Side-chain swaps in a nanobody against a bacterial YkoF domain protein

The target was a bacterial thiamin/hydroxymethyl pyrimidine-binding YkoF putative domain-containing protein.

Target sequence: MLITAQFSIYPLKVENYGDYVYDTVRIVKSFGLDVTVGPTSSVTYGDSELIFKAFNEVMRQFEGKVHFVFVITLSNACPKP

Starting nanobody, numbered sequentially along the chain: DVQLQASGGGSVQAGGSLRLSCVASQNISDFDSVGWYRQVPGSQRERVALIVFGITLFAGSVEGRFTISRDNAKNSIYLQMNNLKPEDSAVYYCRASSDDEYWGQGTQVTVSS

The two are predicted to dock like this:
Amino acid sequence: MLITAQFSIYPLKVENYGDYVYDTVRIVKSFGLDVTVGPTSSVTYGDSELIFKAFNEVMRQFEGKVHFVFVITLSNACPKP
Amino acid sequence: DVQLQASGGGSVQAGGSLRLSCVASQNISDFDSVGWYRQVPGSQRERVALIVFGITLFAGSVEGRFTISRDNAKNSIYLQMNNLKPEDSAVYYCRASSDDEYWGQGTQVTVSS
Repeated sequence: MLITAQFSIYPLKVENYGDYVYDTVRIVKSFGLDVTVGPTSSVTYGDSELIFKAFNEVMRQFEGKVHFVFVITLSNACPKP
Repeated sequence: DVQLQASGGGSVQAGGSLRLSCVASQNISDFDSVGWYRQVPGSQRERVALIVFGITLFAGSVEGRFTISRDNAKNSIYLQMNNLKPEDSAVYYCRASSDDEYWGQGTQVTVSS
């Protein structure tokens, strides 16, 4: 189903915080999803199965490298961009 | 500056096969995502097949009929299209992305019944 996902990642106990934020956006874009980067979070829109695969890849790439909080808000009520 | 050149399109009867090629101007192992999209006039460009972080993704309408591969030595990405249907007719574009997104010029595929 088509959804909007707002997401932000919060790496814990690292000096290179910005590298993980940058990588999160790059990984999502690599799945062919457009990402609008905002001051406190990012937004993507598309098929839910594809978006969850992208988010799972983000978590998989950070597993064993950094502890994080990944905040995700999903809606099917937003208009198409 | 990355350039992608797509080729291998043409006309074929339904049930036939075509192989598309895309040659990149730099090492394709440098990209996070490589693959193919297609577009019919009046519609949005749609994903056909991608290789992204070692994960192969296909559109549901082509799964089981198309395969995607890469040859790093030739800087090439291939789309093997089998059991072609008239609804597969489109302009096919190769795509590569890392920090930036790059597109080829496109190659026409026409499938007649």

All structures and outcomes here were computed predictions, and none was confirmed by experiment.

1. Arginine 95 in the binder's CDR3, which hydrogen-bonded to the backbone of target Lys29, was swapped to tyrosine. The predicted effect on binding, judged against the starting design, was neutral, so the start remained the running best. Tyr95 made no lasting contact, while binder Leu57 gained one with target Leu50. The arginine's bond appeared dispensable.

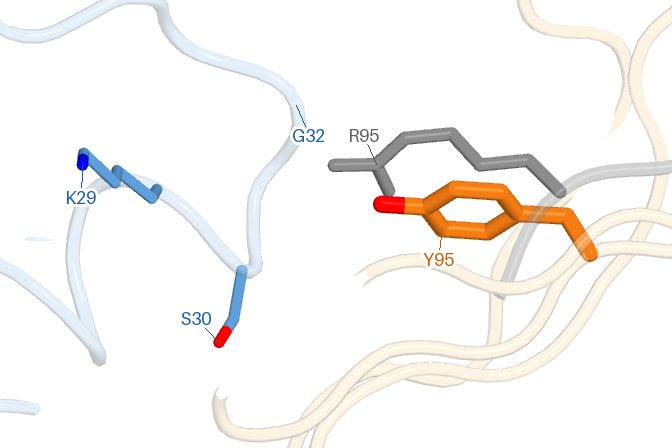
Arginine 95 to tyrosine, with the old side chain in gray, the new in orange, and target Lys29, Ser30 and Gly32 in blue. Here and below, any dashes link polar atoms that lie close in one sampled model; the text counts only contacts that most of the models share.

2. Aspartate 32 in CDR1, which formed a salt bridge with target Arg26, was swapped to asparagine. This had a neutral influence on predicted binding and was not kept. Asn32 only grazed target Arg26 and Ser30, and binder Asp99 lost its hydrogen bond to target Tyr22. The charge pair seemed inessential in this design.

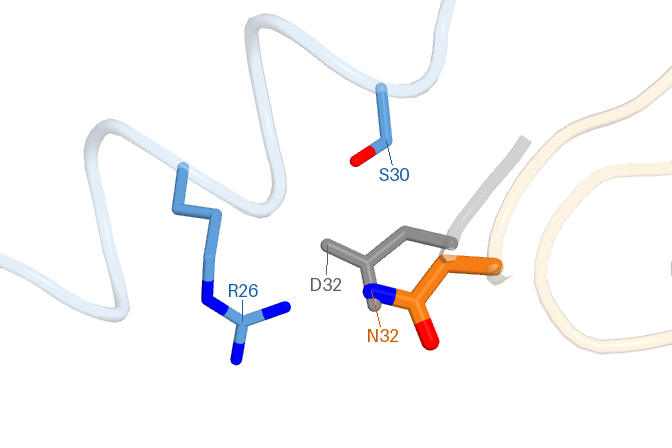
Aspartate 32 to asparagine, beside target Arg26 and Ser30.

3. Serine 33 to arginine was paired with serine 98 to glycine. Binder Ser33 had rested against target Ser30 and hydrogen-bonded to its backbone, while Ser98 in CDR3 brushed target Arg26. With both introduced, binding was predicted to weaken greatly, and they were dropped. No reliable bound arrangement emerged. Arginine may have crowded a tight spot, or glycine loosened the loop.

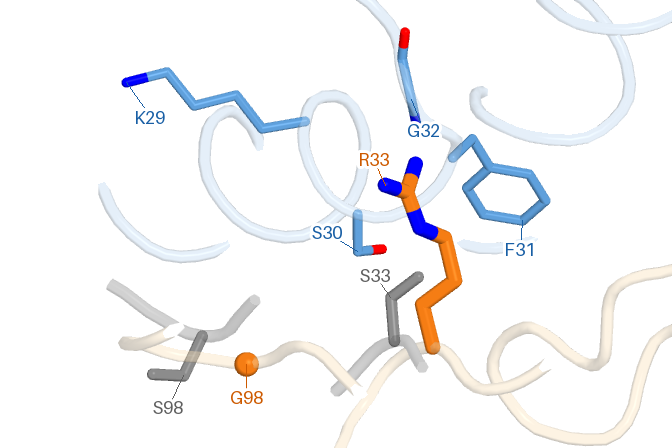
Serine 33 to arginine and serine 98 to glycine, with target Lys29 through Gly32.

4. Isoleucine 55 in CDR2, in marginal contact with target Phe31 and Glu57, was swapped to methionine. Against the running best, it won on predicted binding and was carried forward. Met55 settled against both residues, and binder Leu50 also met target Phe31. The longer, unbranched side chain probably reached the surface more easily.

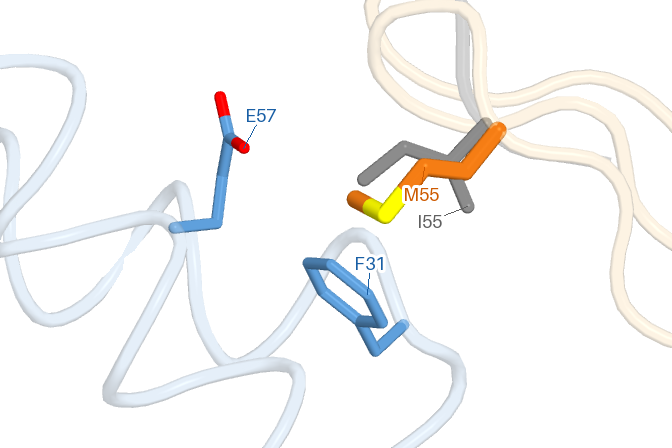
Isoleucine 55 to methionine, beside target Phe31 and Glu57.

5. Aspartate 99 to tyrosine came with glutamate 101 to serine, both in CDR3. Asp99 had hydrogen-bonded to target Tyr22, and Glu101 had no stable contact. The predicted effect was a large improvement, and both entered the running best. Tyr99 lay against target Tyr22, Val25 and Arg26 and made a backbone hydrogen bond to Lys29, while binder Asp32 gained a hydrogen bond to target Ser30. Ser101 stayed unengaged. A ring covering the target helix was a plausible cause, but shedding negative charge could also have helped.

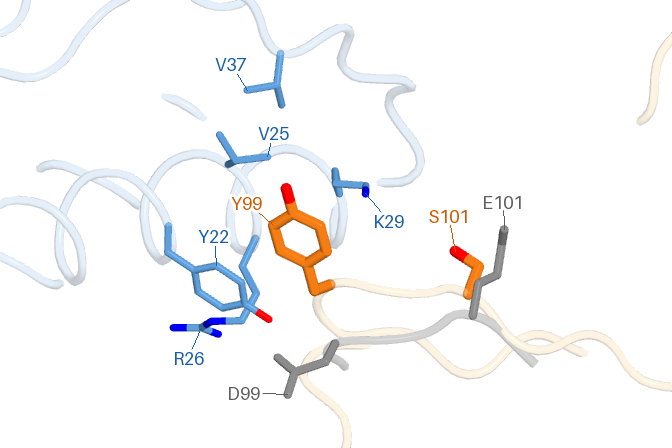
Aspartate 99 to tyrosine and glutamate 101 to serine, with target Tyr22, Val25, Arg26 and Lys29.

6. Aspartate 32 to glutamate was combined with serine 98 to tyrosine. Binder Asp32 had bonded to target Arg26 and Ser30, and binder Ser98 had skimmed these and Lys29. The pair had a neutral influence on modelled binding and was not kept. Glu32 preserved the salt bridge and hydrogen bond, Tyr98 leaned on target Arg26, and binder Tyr99 on target Lys29. The longer acid apparently served, and the added contacts brought no evident benefit.

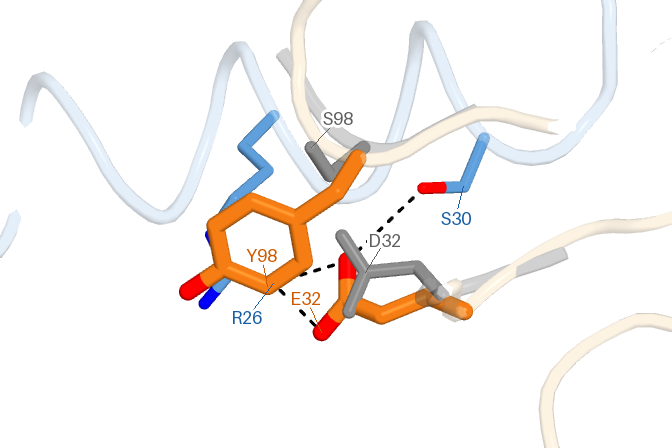
Aspartate 32 to glutamate and serine 98 to tyrosine, with target Arg26 and Ser30.

7. Aspartate 32 to phenylalanine and arginine 95 to tryptophan replaced the binder's polar links to target Arg26 and Ser30 and to the Lys29 backbone, respectively. With these introduced, binding was expected to fall sharply, and neither was retained. The binder could not be placed with confidence. Bulky rings may have fitted these polar sites poorly, though neither could be blamed alone.

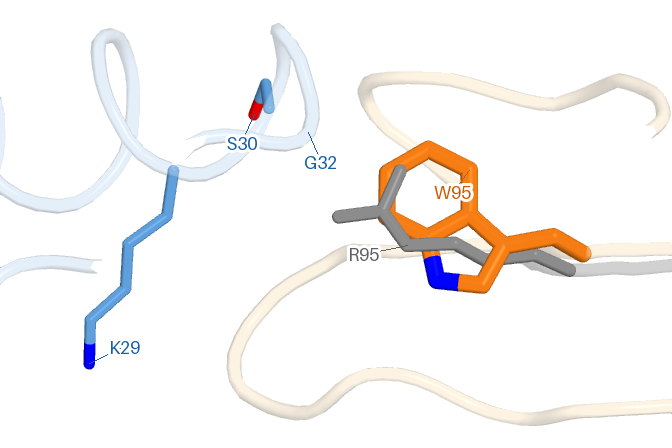
Arginine 95 to tryptophan, beside target Lys29, Ser30 and Gly32.

8. Leucine 50 to phenylalanine accompanied phenylalanine 53 to leucine, both in CDR2. Binder Leu50 had touched target Phe31, and binder Phe53 had lain across target Ile27, Ser30, Phe31 and Glu57. Against the running best, the pair lost heavily on predicted binding and was dropped. Phe50 still met target Phe31, but Leu53 reached only Ile27 and Glu57, and binder Asp32 lost its bond to target Ser30. The smaller side chain at 53 probably covered too little of the helix.

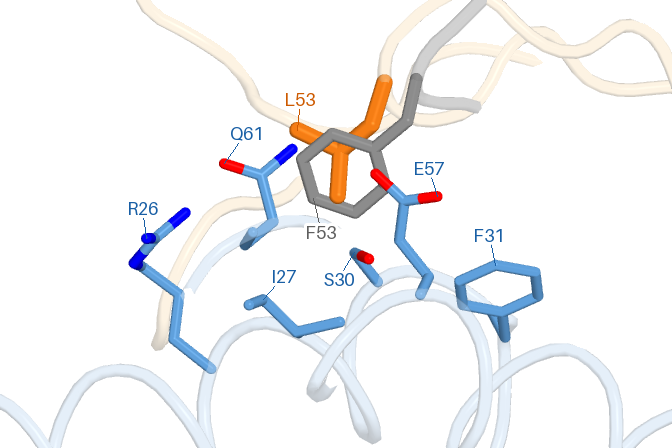
Phenylalanine 53 to leucine, with target Ile27, Ser30, Phe31 and Glu57.

9. Leucine 50 to phenylalanine was paired with leucine 57 to phenylalanine. Both CDR2 leucines had touched target Phe31, and Leu57 also target Lys53. The computed effect on binding was neutral, leaving the running best unchanged. The rings kept those contacts, and binder Arg47 gained a hydrogen bond to the backbone of target Gly32. This tolerance of Phe50 suggested that Leu53 had caused the previous loss.

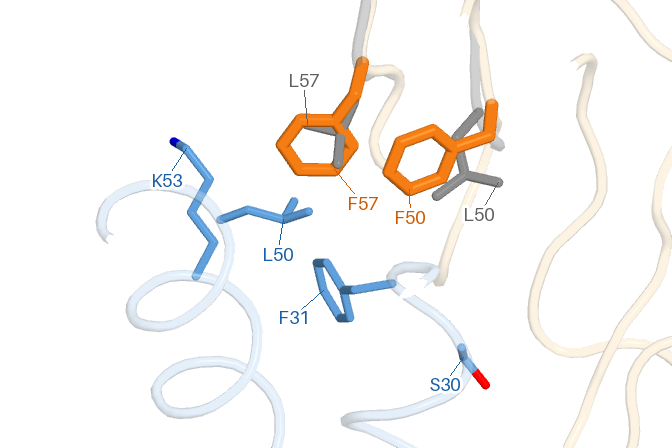
Leucines 50 and 57 to phenylalanine, with target Phe31, Leu50 and Lys53.

10. Aspartate 32 to asparagine and serine 33 to histidine altered neighbouring CDR1 residues. Both had hydrogen-bonded to target Ser30, and Asp32 had paired with target Arg26. The swaps strongly disfavored predicted binding and were discarded. No dependable complex was obtained. Since Asn32 alone had been tolerated in the starting design, crowding by histidine seemed the likelier cause.

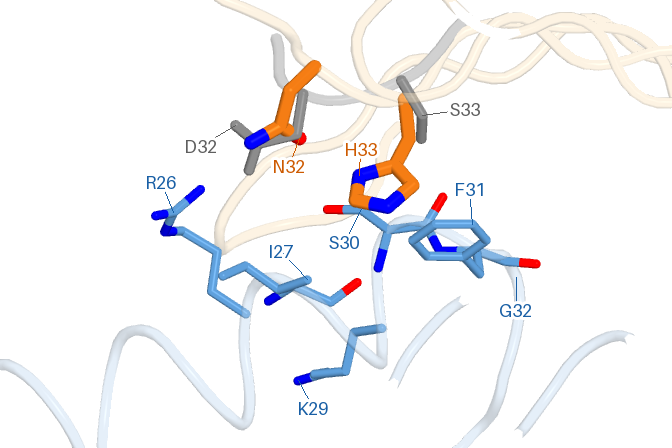
Serine 33 to histidine and aspartate 32 to asparagine, overlaid on the earlier design's pose, with target Arg26, Ser30 and Phe31.

11. Leucine 57 to arginine came with serine 98 to proline. The leucine had rested on target Phe31 and Lys53, and the serine had grazed target Arg26, Lys29 and Ser30. With both introduced, binding was predicted to weaken greatly, so the running best stood. The binder's placement became uncertain. Arginine might have been repelled by target Lys53, or proline might have distorted CDR3.

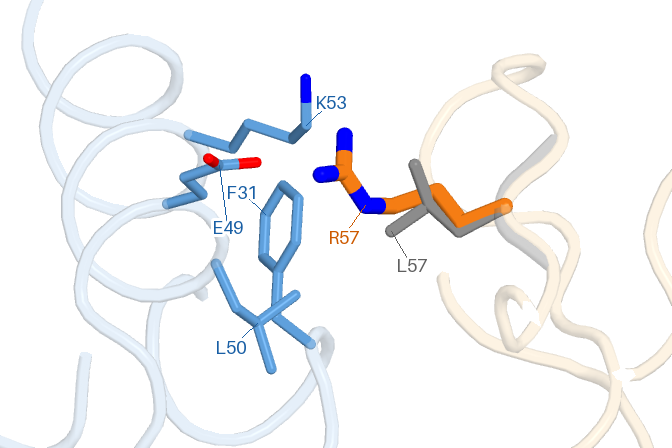
Leucine 57 to arginine, overlaid on the earlier design's pose, with target Phe31, Glu49, Leu50 and Lys53.

12. Aspartate 32 to asparagine was joined by serine 98 to leucine. The aspartate had bonded to target Arg26 and Ser30, which the serine only brushed. Against the running best, the pair lost on predicted binding and was not kept. Asn32 made just a hydrogen bond to target Arg26, Leu98 hardly engaged, and binder Asp100 gained a salt bridge to target Lys29. Given the tie in trial 2, either leucine carried a cost or the acid now mattered more.

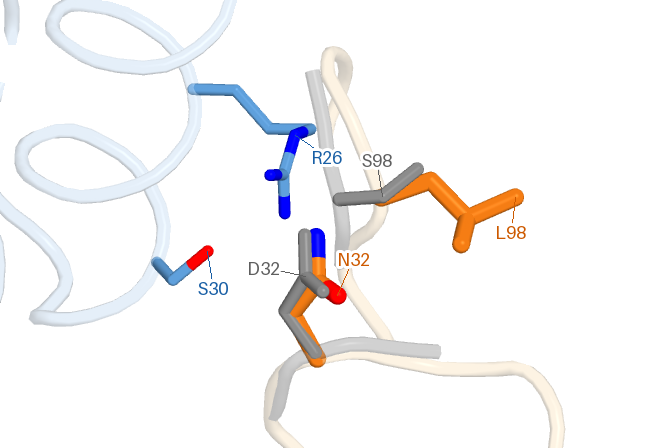
Aspartate 32 to asparagine and serine 98 to leucine, with target Arg26 and Ser30.

13. Serine 33 to asparagine and leucine 50 to aspartate changed binder residues that had sat against target Ser30 and Phe31, respectively. The predicted effect on binding was a large reduction, and both were dropped. Asn33 kept the serine's contacts, but Asp50 disengaged. New hydrogen bonds linked binder Arg47 and Ser98 to target Phe31 and Ser30, respectively. A charge beside the Phe31 ring was probably costly, though Asn33 may have contributed.

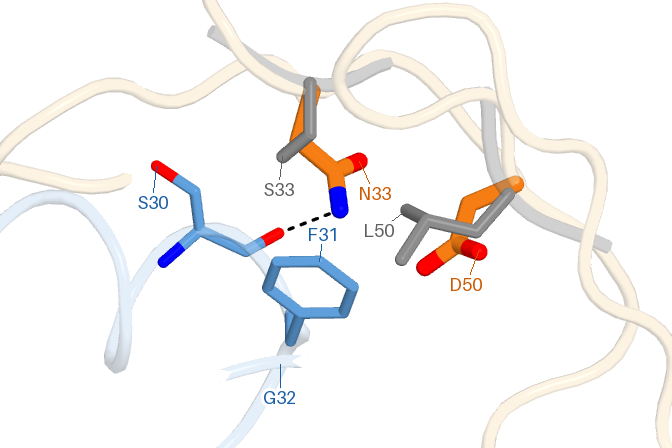
Serine 33 to asparagine and leucine 50 to aspartate, with target Ser30, Phe31 and Gly32.

14. Binder tyrosine 99, which covered target Tyr22, Val25 and Arg26 and bonded to Lys29, was swapped to lysine. This strongly disfavored modelled binding and was not retained. Lys99 merely skimmed target Tyr22, and binder Asp32 and Arg95 lost their hydrogen bonds to target Ser30 and Lys29. A flexible, charged chain apparently could not replace the ring's broad face.

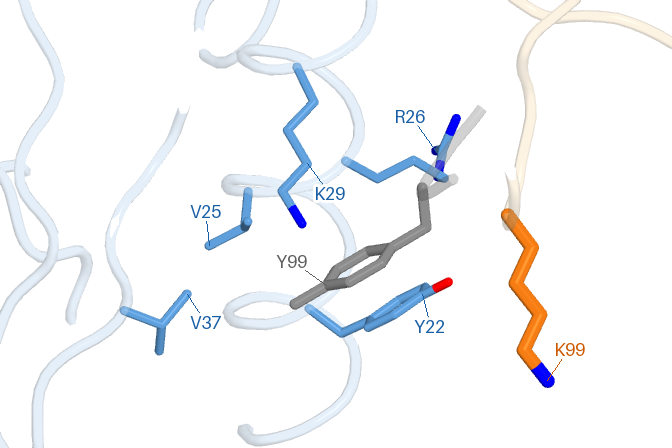
Tyrosine 99 to lysine, with target Tyr22, Val25, Arg26 and Lys29.

15. Binder leucine 50, which lay against target Phe31, was swapped to arginine. With this introduced, binding was expected to weaken, and leucine stayed. Arg50 and binder Arg47 hydrogen-bonded to the target backbone at Phe31 and Gly32, respectively, while binder Arg95 lost its bond to target Lys29. The polar bonds seemingly did not repay the lost hydrophobic contact.

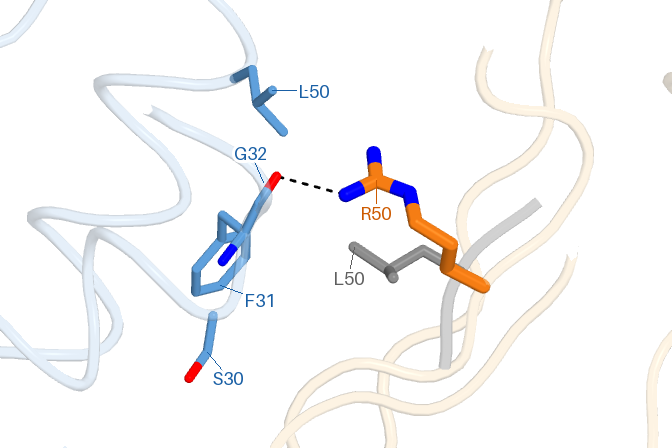
Leucine 50 to arginine, with target Ser30, Phe31, Gly32 and Leu50.

16. Binder serine 33, nestled against target Ser30 and bonded to its backbone, was swapped to tryptophan. Against the running best, it lost by a wide margin on predicted binding and was discarded. No trustworthy arrangement was found, so contacts could not explain the loss. A shortage of room would fit every trial that enlarged this residue.

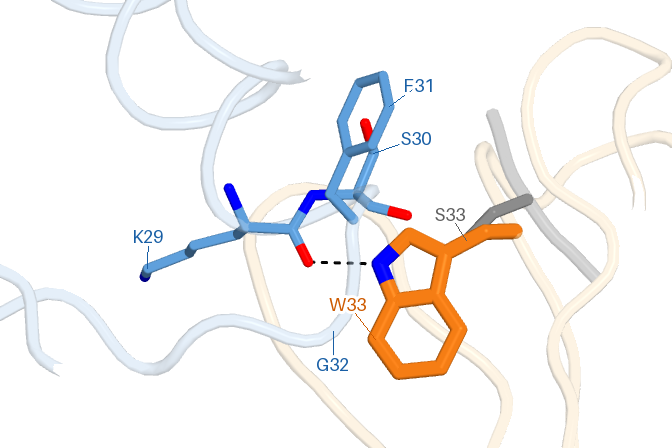
Serine 33 to tryptophan, with target Lys29 through Gly32.

17. Binder tyrosine 99, spread over target Tyr22, Val25 and Arg26, was swapped to arginine. The computed effect on binding was a large reduction, and tyrosine stayed. Arg99 touched only target Tyr22, and binder Asp32 and Arg95 lost the same bonds as in trial 14. This site seemed to prefer an uncharged ring to either charge.

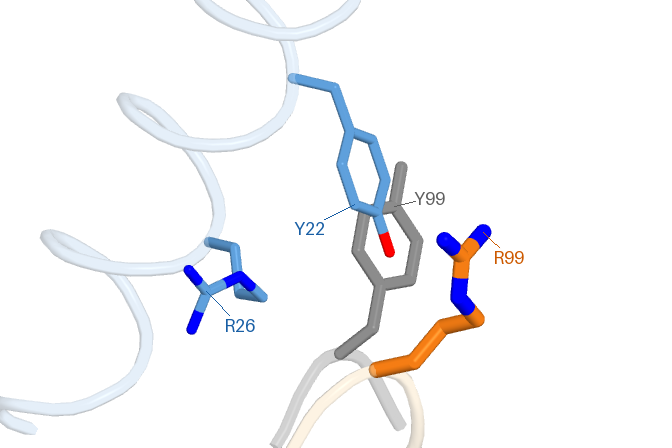
Tyrosine 99 to arginine, with the old binder overlaid on the new pose, beside target Tyr22 and Arg26.

18. Phenylalanine 53 to tryptophan was paired with serine 97 to isoleucine. Binder Phe53 had contacted target Ile27, Ser30, Phe31 and Glu57, while Ser97 in CDR3 grazed target Lys29 and Ser30. The swaps favored predicted binding and entered the running best. Trp53 spanned target Arg26, Ile27, Phe31, Glu57 and Gln61 and hydrogen-bonded to Ser30. Binder Ile97 and Asp32 pressed against target Ser30, and binder Tyr99 against target Lys29. Broader packing probably outweighed the hydrogen bonds that binder Asp32, Arg95 and Tyr99 lost with those two residues, though neither swap was tested alone.

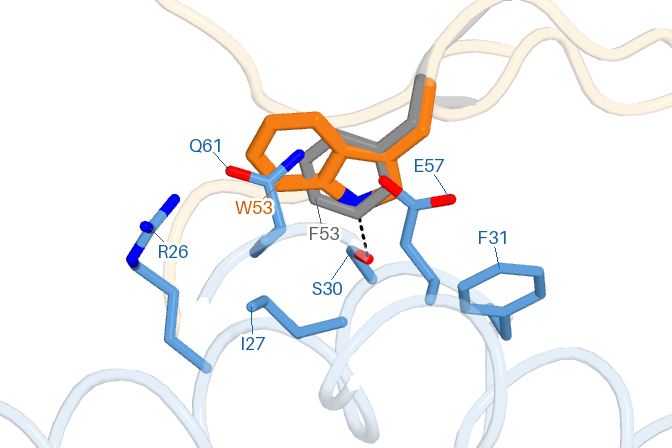
Phenylalanine 53 to tryptophan, with target Arg26, Ile27, Ser30, Phe31, Glu57 and Gln61.

The overall best design carried Trp53, Met55, Ile97, Tyr99 and Ser101. It was predicted to bind far better than the start, with a confidently modelled interface.

Final sequence: DVQLQASGGGSVQAGGSLRLSCVASQNISDFDSVGWYRQVPGSQRERVALIVWGMTLFAGSVEGRFTISRDNAKNSIYLQMNNLKPEDSAVYYCRAISYDSYWGQGTQVTVSS

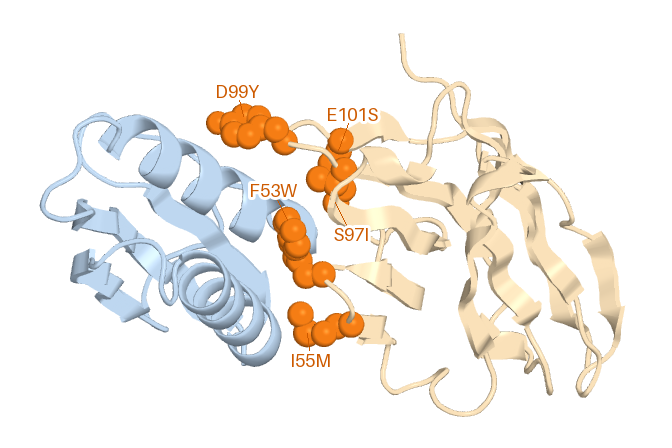
The final complex, with the target in pale blue, the binder in pale orange, and side chains that differ from the start as orange spheres.

The predictions favored aromatic and hydrophobic cover along the target helix from Tyr22 to Phe31. On the binder, that meant tyrosine at 99, a large aromatic at 53 (best as tryptophan together with Ile97), and nonpolar side chains at 50, 52, 55 and 57 around target Phe31, with methionine preferred to isoleucine at 55. In CDR1 they favored a small serine at 33 against target Ser30, and an acid at 32 was the safest partner for target Arg26. Extra hydrogen bonds were no guarantee of a predicted gain. The clearest things to avoid were a charge at binder position 50 or 99 and bulk at 33. Shrinking 53, combining rings at 32 and 95, and pairing Arg57 with Pro98 were also disfavored, on evidence from double swaps only.